# Fitting a minibinder to a phage tail protein

An arginine near the start of the target's chain stands out at this site: it pairs with a binder aspartate while lying against two binder phenylalanines. The target is a phage tail protein from bacteria, and the binder is a 64-residue design that meets it with two helices and an opening loop.

Target sequence: MARAAINVLGATGATYDFVTAGAGVIASSRKSAGVYQITGCLGMVPFPPVDDGWGYTVNQIDSRADVDIQFEEGVLTVVVTKDDKPYDLKHMITLHILVPDAPVVPMPPIEIPESVEEPEPPVEDAES

Starting binder: QRYRFKMTEADLEFFQRAIDINLGRAERLLREEGDLDEEKYEYARENFSRTKEFYEKLYERQNQ

Backbone model:
Amino acid sequence: MARAAINVLGATGATYDFVTAGAGVIASSRKSAGVYQITGCLGMVPFPPVDDGWGYTVNQIDSRADVDIQFEEGVLTVVVTKDDKPYDLKHMITLHILVPDAPVVPMPPIEIPESVEEPEPPVEDAES
Amino acid sequence: QRYRFKMTEADLEFFQRAIDINLGRAERLLREEGDLDEEKYEYARENFSRTKEFYEKLYERQNQ
């Protein structure tokens, strides 16, 4: 697994920058007020520094909103609220995510797309 | 053995670089939105610095 950093715009859900040490097609969207989805990743980078890391770290500039992140069936869902109401972030949110490793130089053709089981949700809430 | 998920030196270097790049991206975004001011920029910079510090400390603790 490799690491990546993605910025998701609060108003639109569009990707504003993506820096990766790995591979894969990463996409982001806004599903509804304060609800964003990221696809193509393998979950959040854990926080704090131990194997049983129970949270994640985010940066939302100055929105100071409540952020809840869940990873289920290959979809990273970011739910943002302020005063217990759905809230579009003012600027962007930065997420540190896990992505597939970069492919080795291509080998002879691979015949099979395999079904891949979804990973377990790896994280709990973290306060920002 | 407490560390099943470990951050490598390459991972640490990646995050240090990504966070530095991201500070420039945050400044650019705030400027494009007409919402850049010194307090907002410094708030973002401090938060990015804390995240970078966390990854540095994580790496150190993993390799004890």
């Amino acid at each position: 697994m490799a690491r990546a950093a993605i910025n998701v715009l609060g108003a639109t859900g569009a990707t504003y920058d993506f820096v990766t040490a790995g591979a894969g097609v990463i996409a982001s969207s806004r599903k509804s007020a304060g609800v964003y989805q990221i696809t193509g990743c393998l979950g959040m980078v854990p926080f704090p520094p131990v194997d049983d890391g129970w949270g994640y770290t985010v940066n939302q500039i100055d929105s100071r909103a409540d952020v809840d992140i869940q990873f289920e069936e290959g979809v990273l869902t970011v739910v943002v609220t302020k005063d217990d109401k759905p809230y579009d972030l003012k600027h962007m949110i930065t997420l540190h995510i896990l992505v597939p490793d970069a492919p080795v130089v291509p080998m002879p053709p691979i015949e099979i797309p395999e079904s891949v089981e979804e990973p377990e949700p790896p994280v709990e809430d973290a306060e920002s | 053995q407490r560390y099943r998920f470990k951050m490598t030196e390459a991972d640490l270097e990646f995050f240090q670089r990504a966070i530095d790049i991201n500070l420039g991206r945050a400044e650019r975004l705030l400027r494009e939105e007409g919402d850049l001011d010194e307090e907002k920029y410094e708030y973002a910079r401090e938060n990015f610095s804390r995240t970078k510090e966390f990854y540095e400390k994580l790496y150190e603790r993993q390799n004890q």

All structures and shifts in binding here are computed, not measured. Each round makes replacements in the incumbent, the best binder so far.

## Round 1

Q: What does Asn47→Asp/Phe48→Tyr do in helix 2?

A: Predicted binding is much weaker. Binder Asn47 originally grazes target Asn59 and Ile61, and binder Phe48 rests on that same asparagine. The variant cannot be placed reliably, so neither replacement can be singled out.

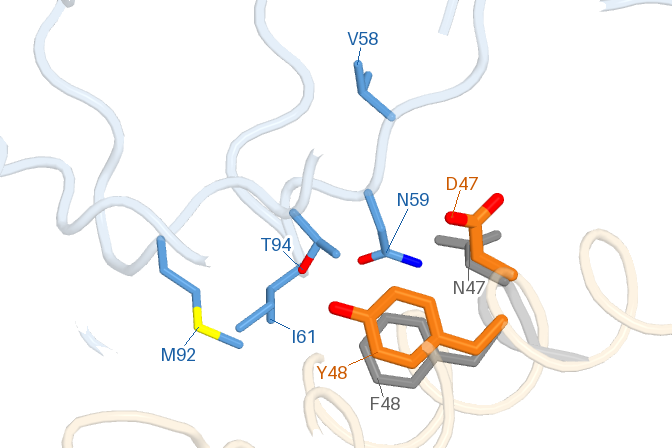
Asn47→Asp/Phe48→Tyr overlaid on the incumbent's pose near target Asn59 and Ile61, with old side chains gray, new ones orange and target residues blue. Dashes in these pictures mark polar contacts in a single prediction; the text follows the consensus of the predictions, so the two can differ.

## Round 2

Q: How does Phe48→Tyr/Thr51→His fare?

A: It gives far weaker predicted binding, with no dependable pose. In the incumbent, Thr51 of helix 2 brushes target Thr57 and His96. Both variants so far carry binder Tyr48, suggesting that its hydroxyl may fit poorly beside target Asn59.

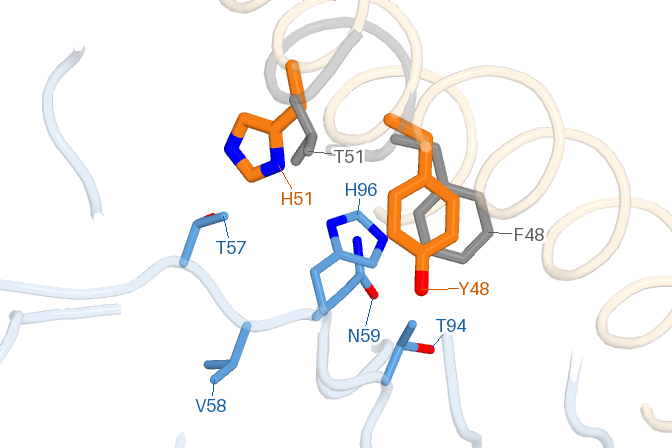
Phe48→Tyr/Thr51→His overlaid on the incumbent's pose near target Thr57, Asn59 and His96.

## Round 3

Q: What follows from Phe14→Trp/Ala26→Phe in helix 1?

A: Modelled binding weakens sharply. Binder Phe14 nestles among target Arg3, Ala4, Val19, Thr20 and Ala21, while binder Ala26 skims target Ile61 and Met92. Larger side chains may crowd these spots, though the variant's placement is uncertain.

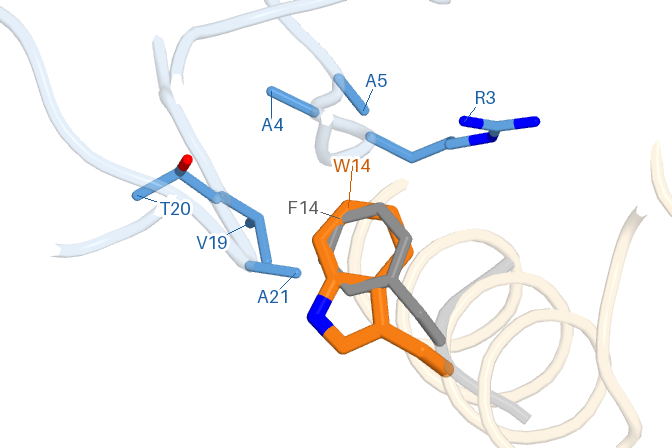
Phe14→Trp overlaid on the incumbent's pose among target Arg3, Ala4 and Val19.

## Round 4

Q: And Asn47→Leu/Thr51→Tyr?

A: Binding is predicted to be much weaker. Both original residues are small and polar, lightly touching the target around Asn59 and Thr57. Greasier or bulkier groups may not suit that surface, but no trustworthy pose confirms this.

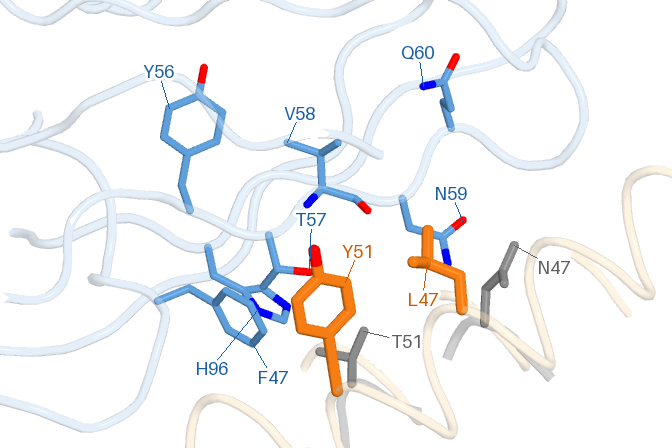
Asn47→Leu/Thr51→Tyr overlaid on the incumbent's pose near target Thr57, Asn59 and His96.

## Round 5

Q: What comes of Glu33→Gln/Phe54→Pro?

A: Predicted binding is weaker. Binder Gln33 preserves the hydrogen bond to target His91. Binder Pro54 still touches target Phe47 but loses Pro48, and the opening loop gives up its backbone hydrogen bonds to target Asp51. Proline may also distort helix 2.

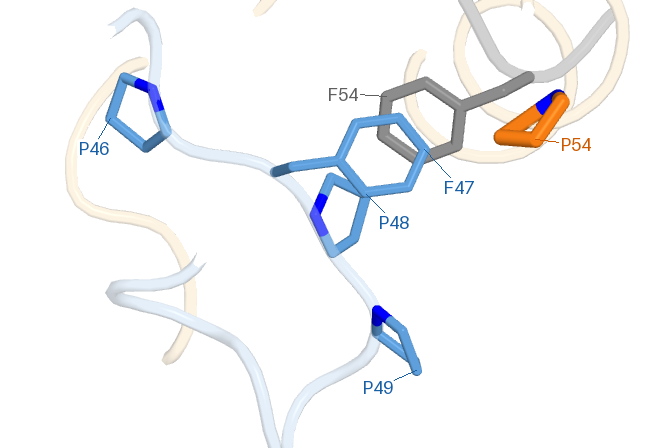
Phe54→Pro beside target Phe47 and Pro48.

## Round 6

Q: What is the effect of Asp11→Lys/Asn47→Thr?

A: Computed binding is far weaker, and no clear pose emerges. Asp11, in binder helix 1, forms the salt bridge with target Arg3, which lysine would probably repel. The replacement near target Asn59 may also contribute.

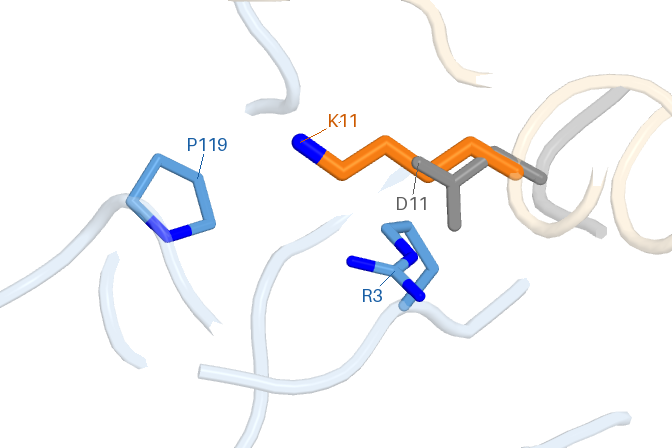
Asp11→Lys with target Arg3.

## Round 7

Q: How does helix 2 take Tyr43→Ala/Leu58→Glu?

A: The prediction is much weaker binding, without a reliable pose. Binder Tyr43 covers target Ile61, Asp62 and Arg64, and binder Leu58 meets target Pro49. Removing a ring and putting charge beside proline plausibly cost nonpolar contact.

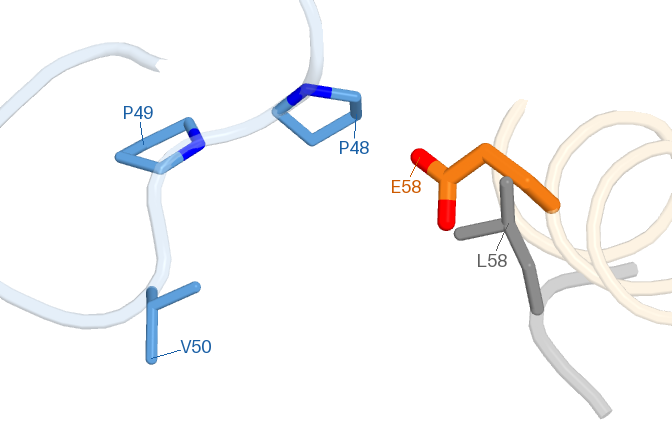
Leu58→Glu with target Pro48, Pro49 and Val50.

## Round 8

Q: What happens with Tyr3→Asn/Phe14→Tyr?

A: Predicted binding becomes far weaker. In the binder's opening loop, position 3 lets go of target Val50 and Asp51. Binder Tyr14 hydrogen-bonds to the backbone of target Ala4 and Ala5 but leaves Val19, Thr20 and Ala21. The new bonds apparently cannot repay the losses.

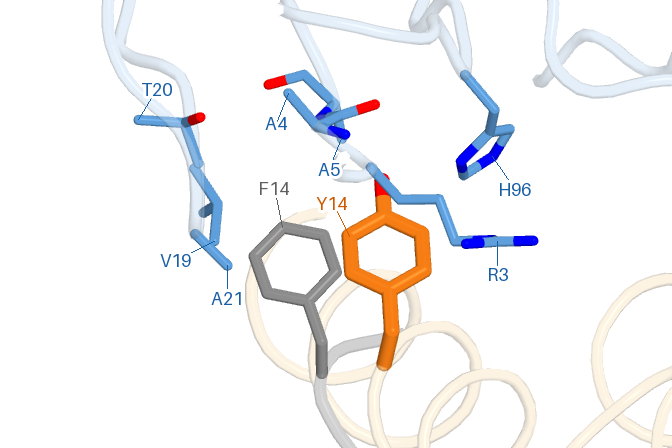
Phe14→Tyr among target Arg3, Ala4, Ala5 and Val19.

## Round 9

Q: Where does Phe15→Leu/Tyr55→Arg lead?

A: To much weaker modelled binding and an uncertain pose. Binder Phe15 lies against target Arg3, Val45 and His96, and binder Tyr55 hydrogen-bonds to that histidine from the other helix. This patch may prefer aromatic partners.

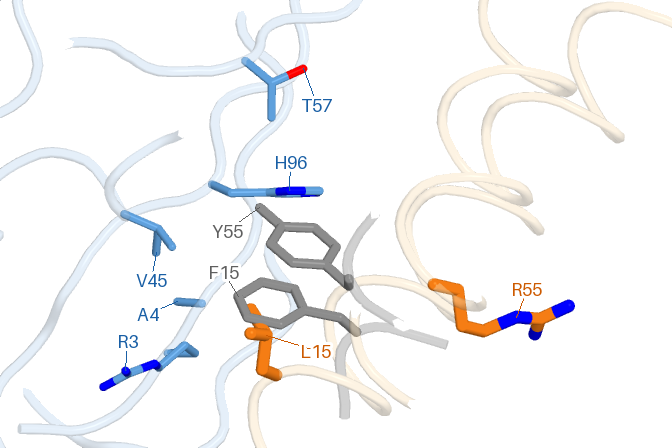
Phe15→Leu/Tyr55→Arg overlaid on the incumbent's pose near target Arg3, Val45 and His96.

## Round 10

Q: What about Asp35→Asn/Phe48→Arg?

A: Binding is expected to be far weaker. Asp35, between the binder's helices, leans on target His91. Arginine puts a flexible, charged group where a ring met target Asn59, a possible mismatch that the unresolved pose cannot confirm.

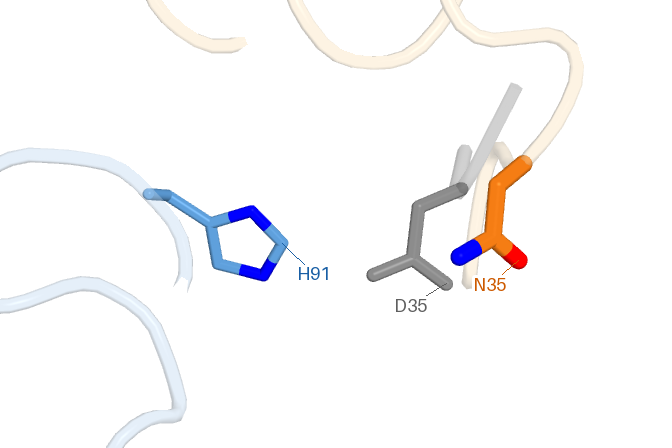
Asp35→Asn overlaid on the incumbent's pose beside target His91.

## Round 11

Q: How does helix 1 respond to Asp11→Gln/Phe14→Trp?

A: Computed binding weakens greatly, leaving no credible placement. Glutamine lacks the charge for a salt bridge with target Arg3, and tryptophan may again be too large beside target Val19.

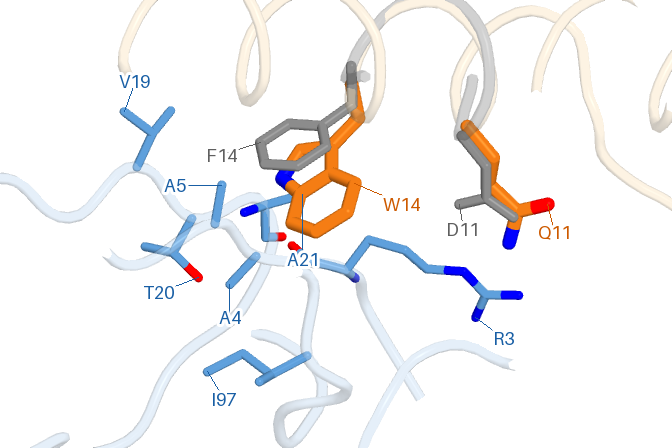
Asp11→Gln/Phe14→Trp overlaid on the incumbent's pose near target Arg3 and Val19.

## Round 12

Q: What does Asp11→Ile/Gln62→Asn bring?

A: Much weaker predicted binding, with no settled pose. Gln62, near the binder's end, has no lasting target contact, so suspicion falls on losing the salt bridge to target Arg3. Lysine, glutamine and isoleucine all lack the necessary negative charge.

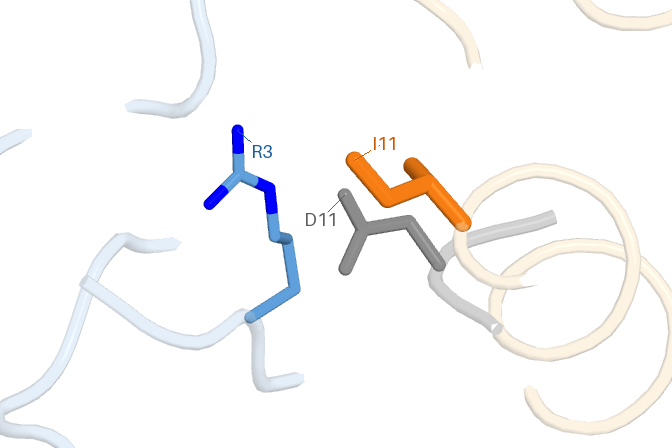
Asp11→Ile with target Arg3.

## Round 13

Q: How does Asn47→Asp/Phe54→Gln fare?

A: Predicted binding is stronger, and this variant becomes the incumbent. Binder Asp47 turns a glancing contact into a hydrogen bond with target Asn59, whose amide suits a carboxylate. Binder Gln54 keeps target Phe47 but loses Pro48. Elsewhere, binder Leu58 reaches target Phe47, while binder Arg4 and Phe5 lose their backbone bonds to target Asp51. Asp47 also appeared in round 1, which points to Tyr48 as the likelier problem there.

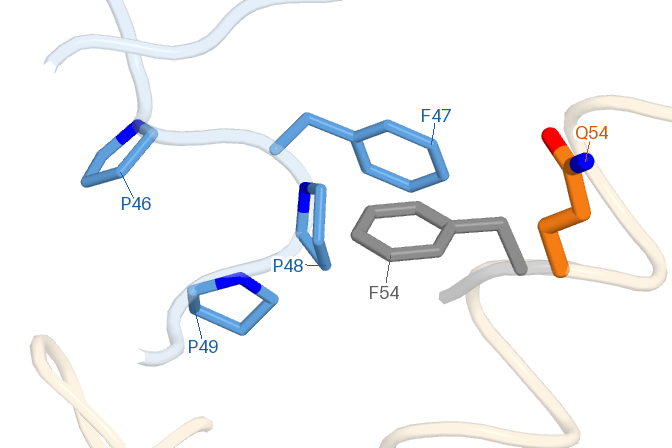
Phe54→Gln beside target Phe47 and Pro48.

## Round 14

Q: What follows from Gln1→Asp/Asp47→Asn?

A: Modelled binding is far weaker. Restored binder Asn47 merely brushes target Asn59 and Gln60, and the binder's first residue loses its faint touch on target Val50 and Asp51. This supports a role for Asp47's hydrogen bond, though the acidic terminus could also matter.

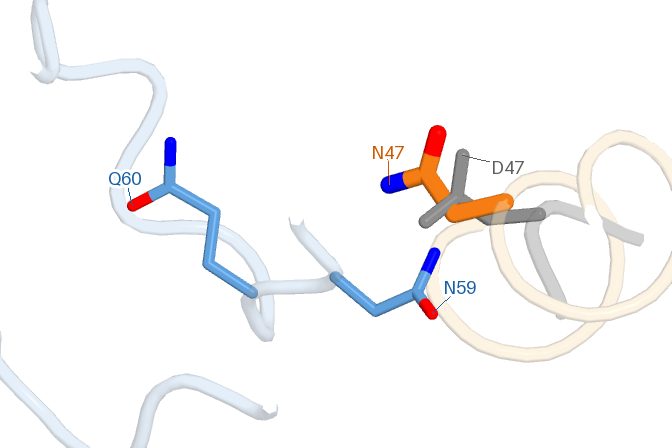
Asp47→Asn beside target Asn59 and Gln60.

## Round 15

Q: And Arg2→Gln/Leu29→Val?

A: Binding comes out weaker in the prediction. Binder position 2 loses a backbone hydrogen bond with target Asp51. In helix 1, Leu29 spans target Leu9, Tyr16, His91 and Met92, whereas valine reaches only Tyr16 and His91, probably underfilling the patch.

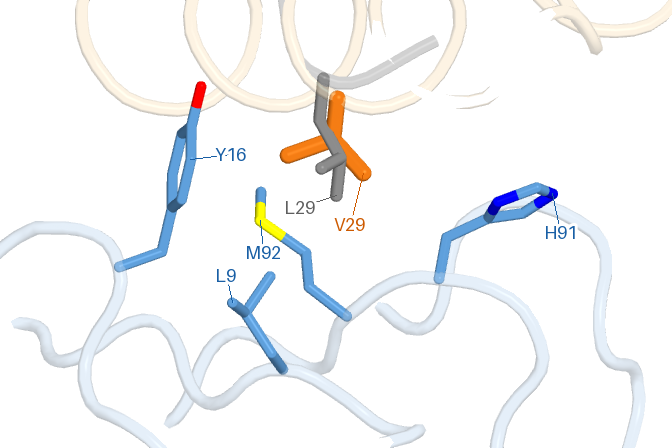
Leu29→Val among target Leu9, Tyr16, His91 and Met92.

## Round 16

Q: What is the result of Leu29→Ala/Tyr43→Leu?

A: Predicted binding is much weaker, and the pose is undetermined. Alanine offers the patch around target Leu9 even less than valine does, while binder position 43 gives up the ring that lay on target Ile61. Either could contribute.

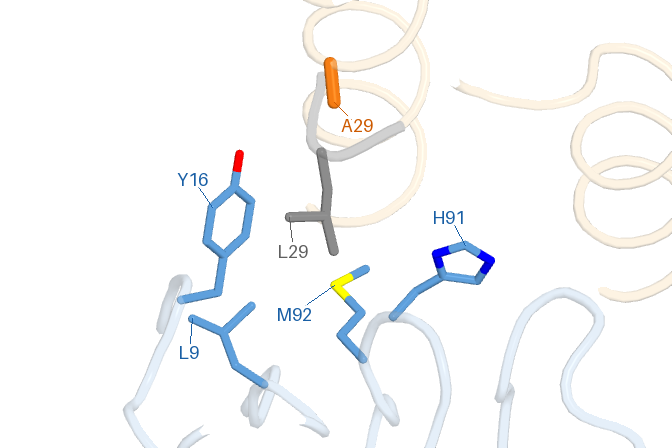
Leu29→Ala overlaid on the incumbent's pose among target Leu9, Tyr16, His91 and Met92.

## Round 17

Q: What comes of Phe15→Tyr/Tyr43→Trp?

A: Far weaker computed binding. Binder Tyr15 gains a hydrogen bond to target Arg3 but loses His96, and binder Trp43 touches target Asp62 as well as Ile61. Binder Ile21 also leaves target Val19, so the larger rings may shift how the helices sit.

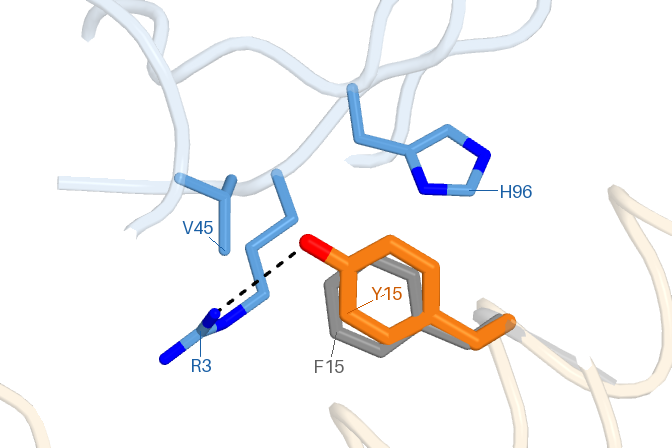
Phe15→Tyr beside target Arg3, Val45 and His96.

## Round 18

Q: What happens with Asn22→Gln/Phe48→Val?

A: Modelled binding weakens sharply. In helix 1, the longer Gln22 trades a hydrogen bond with target Asn7 for one with Thr94. Binder Val48 scarcely reaches target Asn59, where phenylalanine sat snugly. Side-chain length may matter at both positions.

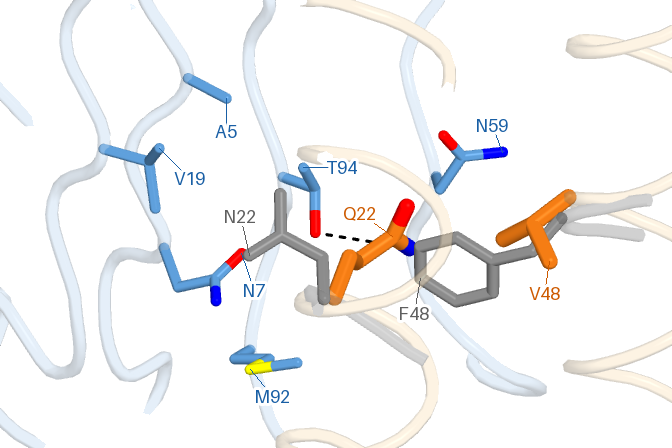
Asn22→Gln/Phe48→Val near target Asn7, Asn59 and Thr94.

## Round 19

Q: What does Arg25→Val/Leu58→Phe do?

A: Binding is predicted to be stronger, and both replacements are kept. In helix 1, Val25 gives up the salt bridge to target Asp17, still touches Tyr16 and Asp17, and adds Met92. Binder Phe58 meets target Phe47, Pro48 and Pro49, as leucine did. Binder Met7 gains target Pro49, and the backbone pairing with target Asp51 moves from binder Arg2 to Phe5. Better nonpolar packing is a plausible cause, though the credit cannot be divided.

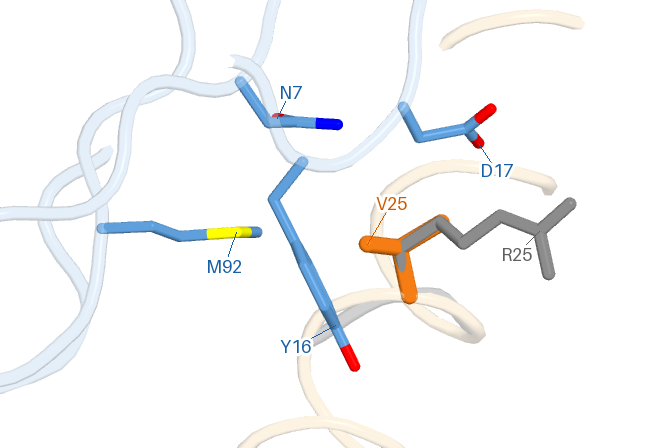
Arg25→Val beside target Tyr16, Asp17 and Met92.

## What this target wants

The best design carries Arg25→Val/Asn47→Asp/Phe54→Gln/Leu58→Phe, and its predicted binding is much stronger than the starting binder's.

Final binder: QRYRFKMTEADLEFFQRAIDINLGVAERLLREEGDLDEEKYEYAREDFSRTKEQYEKFYERQNQ

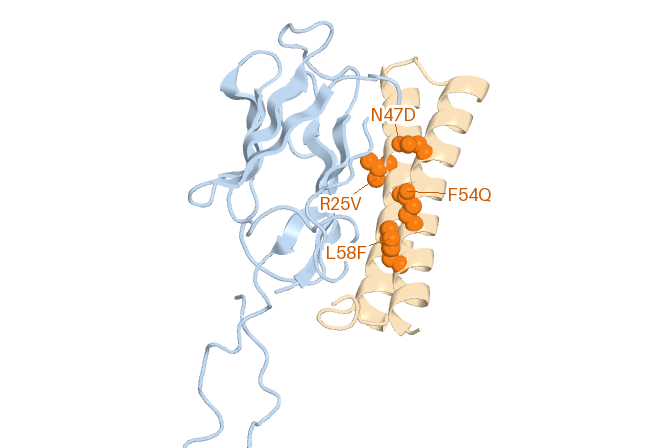
The final complex, with the target pale blue, the binder pale orange and side chains that differ from the start as orange spheres.

Replacements always came in pairs, so preferences at single positions are inferences. On binder helix 1, the predictions favor aspartate at 11 facing target Arg3, phenylalanines at 14 and 15 against target Val19 and His96 respectively, and asparagine at 22 bonding to target Asn7. Nonpolar valine at 25 and leucine at 29 suit the patch around target Tyr16 and Met92.

On helix 2, they favor aspartate at 47 and phenylalanine at 48 around target Asn59, tyrosine at 43 on target Ile61, and tyrosine at 55 bonding to target His96. Phenylalanine at 58 suits the target's Phe47–Pro49 loop, where binder position 54 tolerates glutamine.

The predictions argue against removing the charge at binder position 11, shortening 29, enlarging 51, adding bulk or hydroxyls to the rings at 14, 15 and 48, or putting proline in helix 2. They also give little reason to pursue an extra hydrogen bond at the expense of existing packing.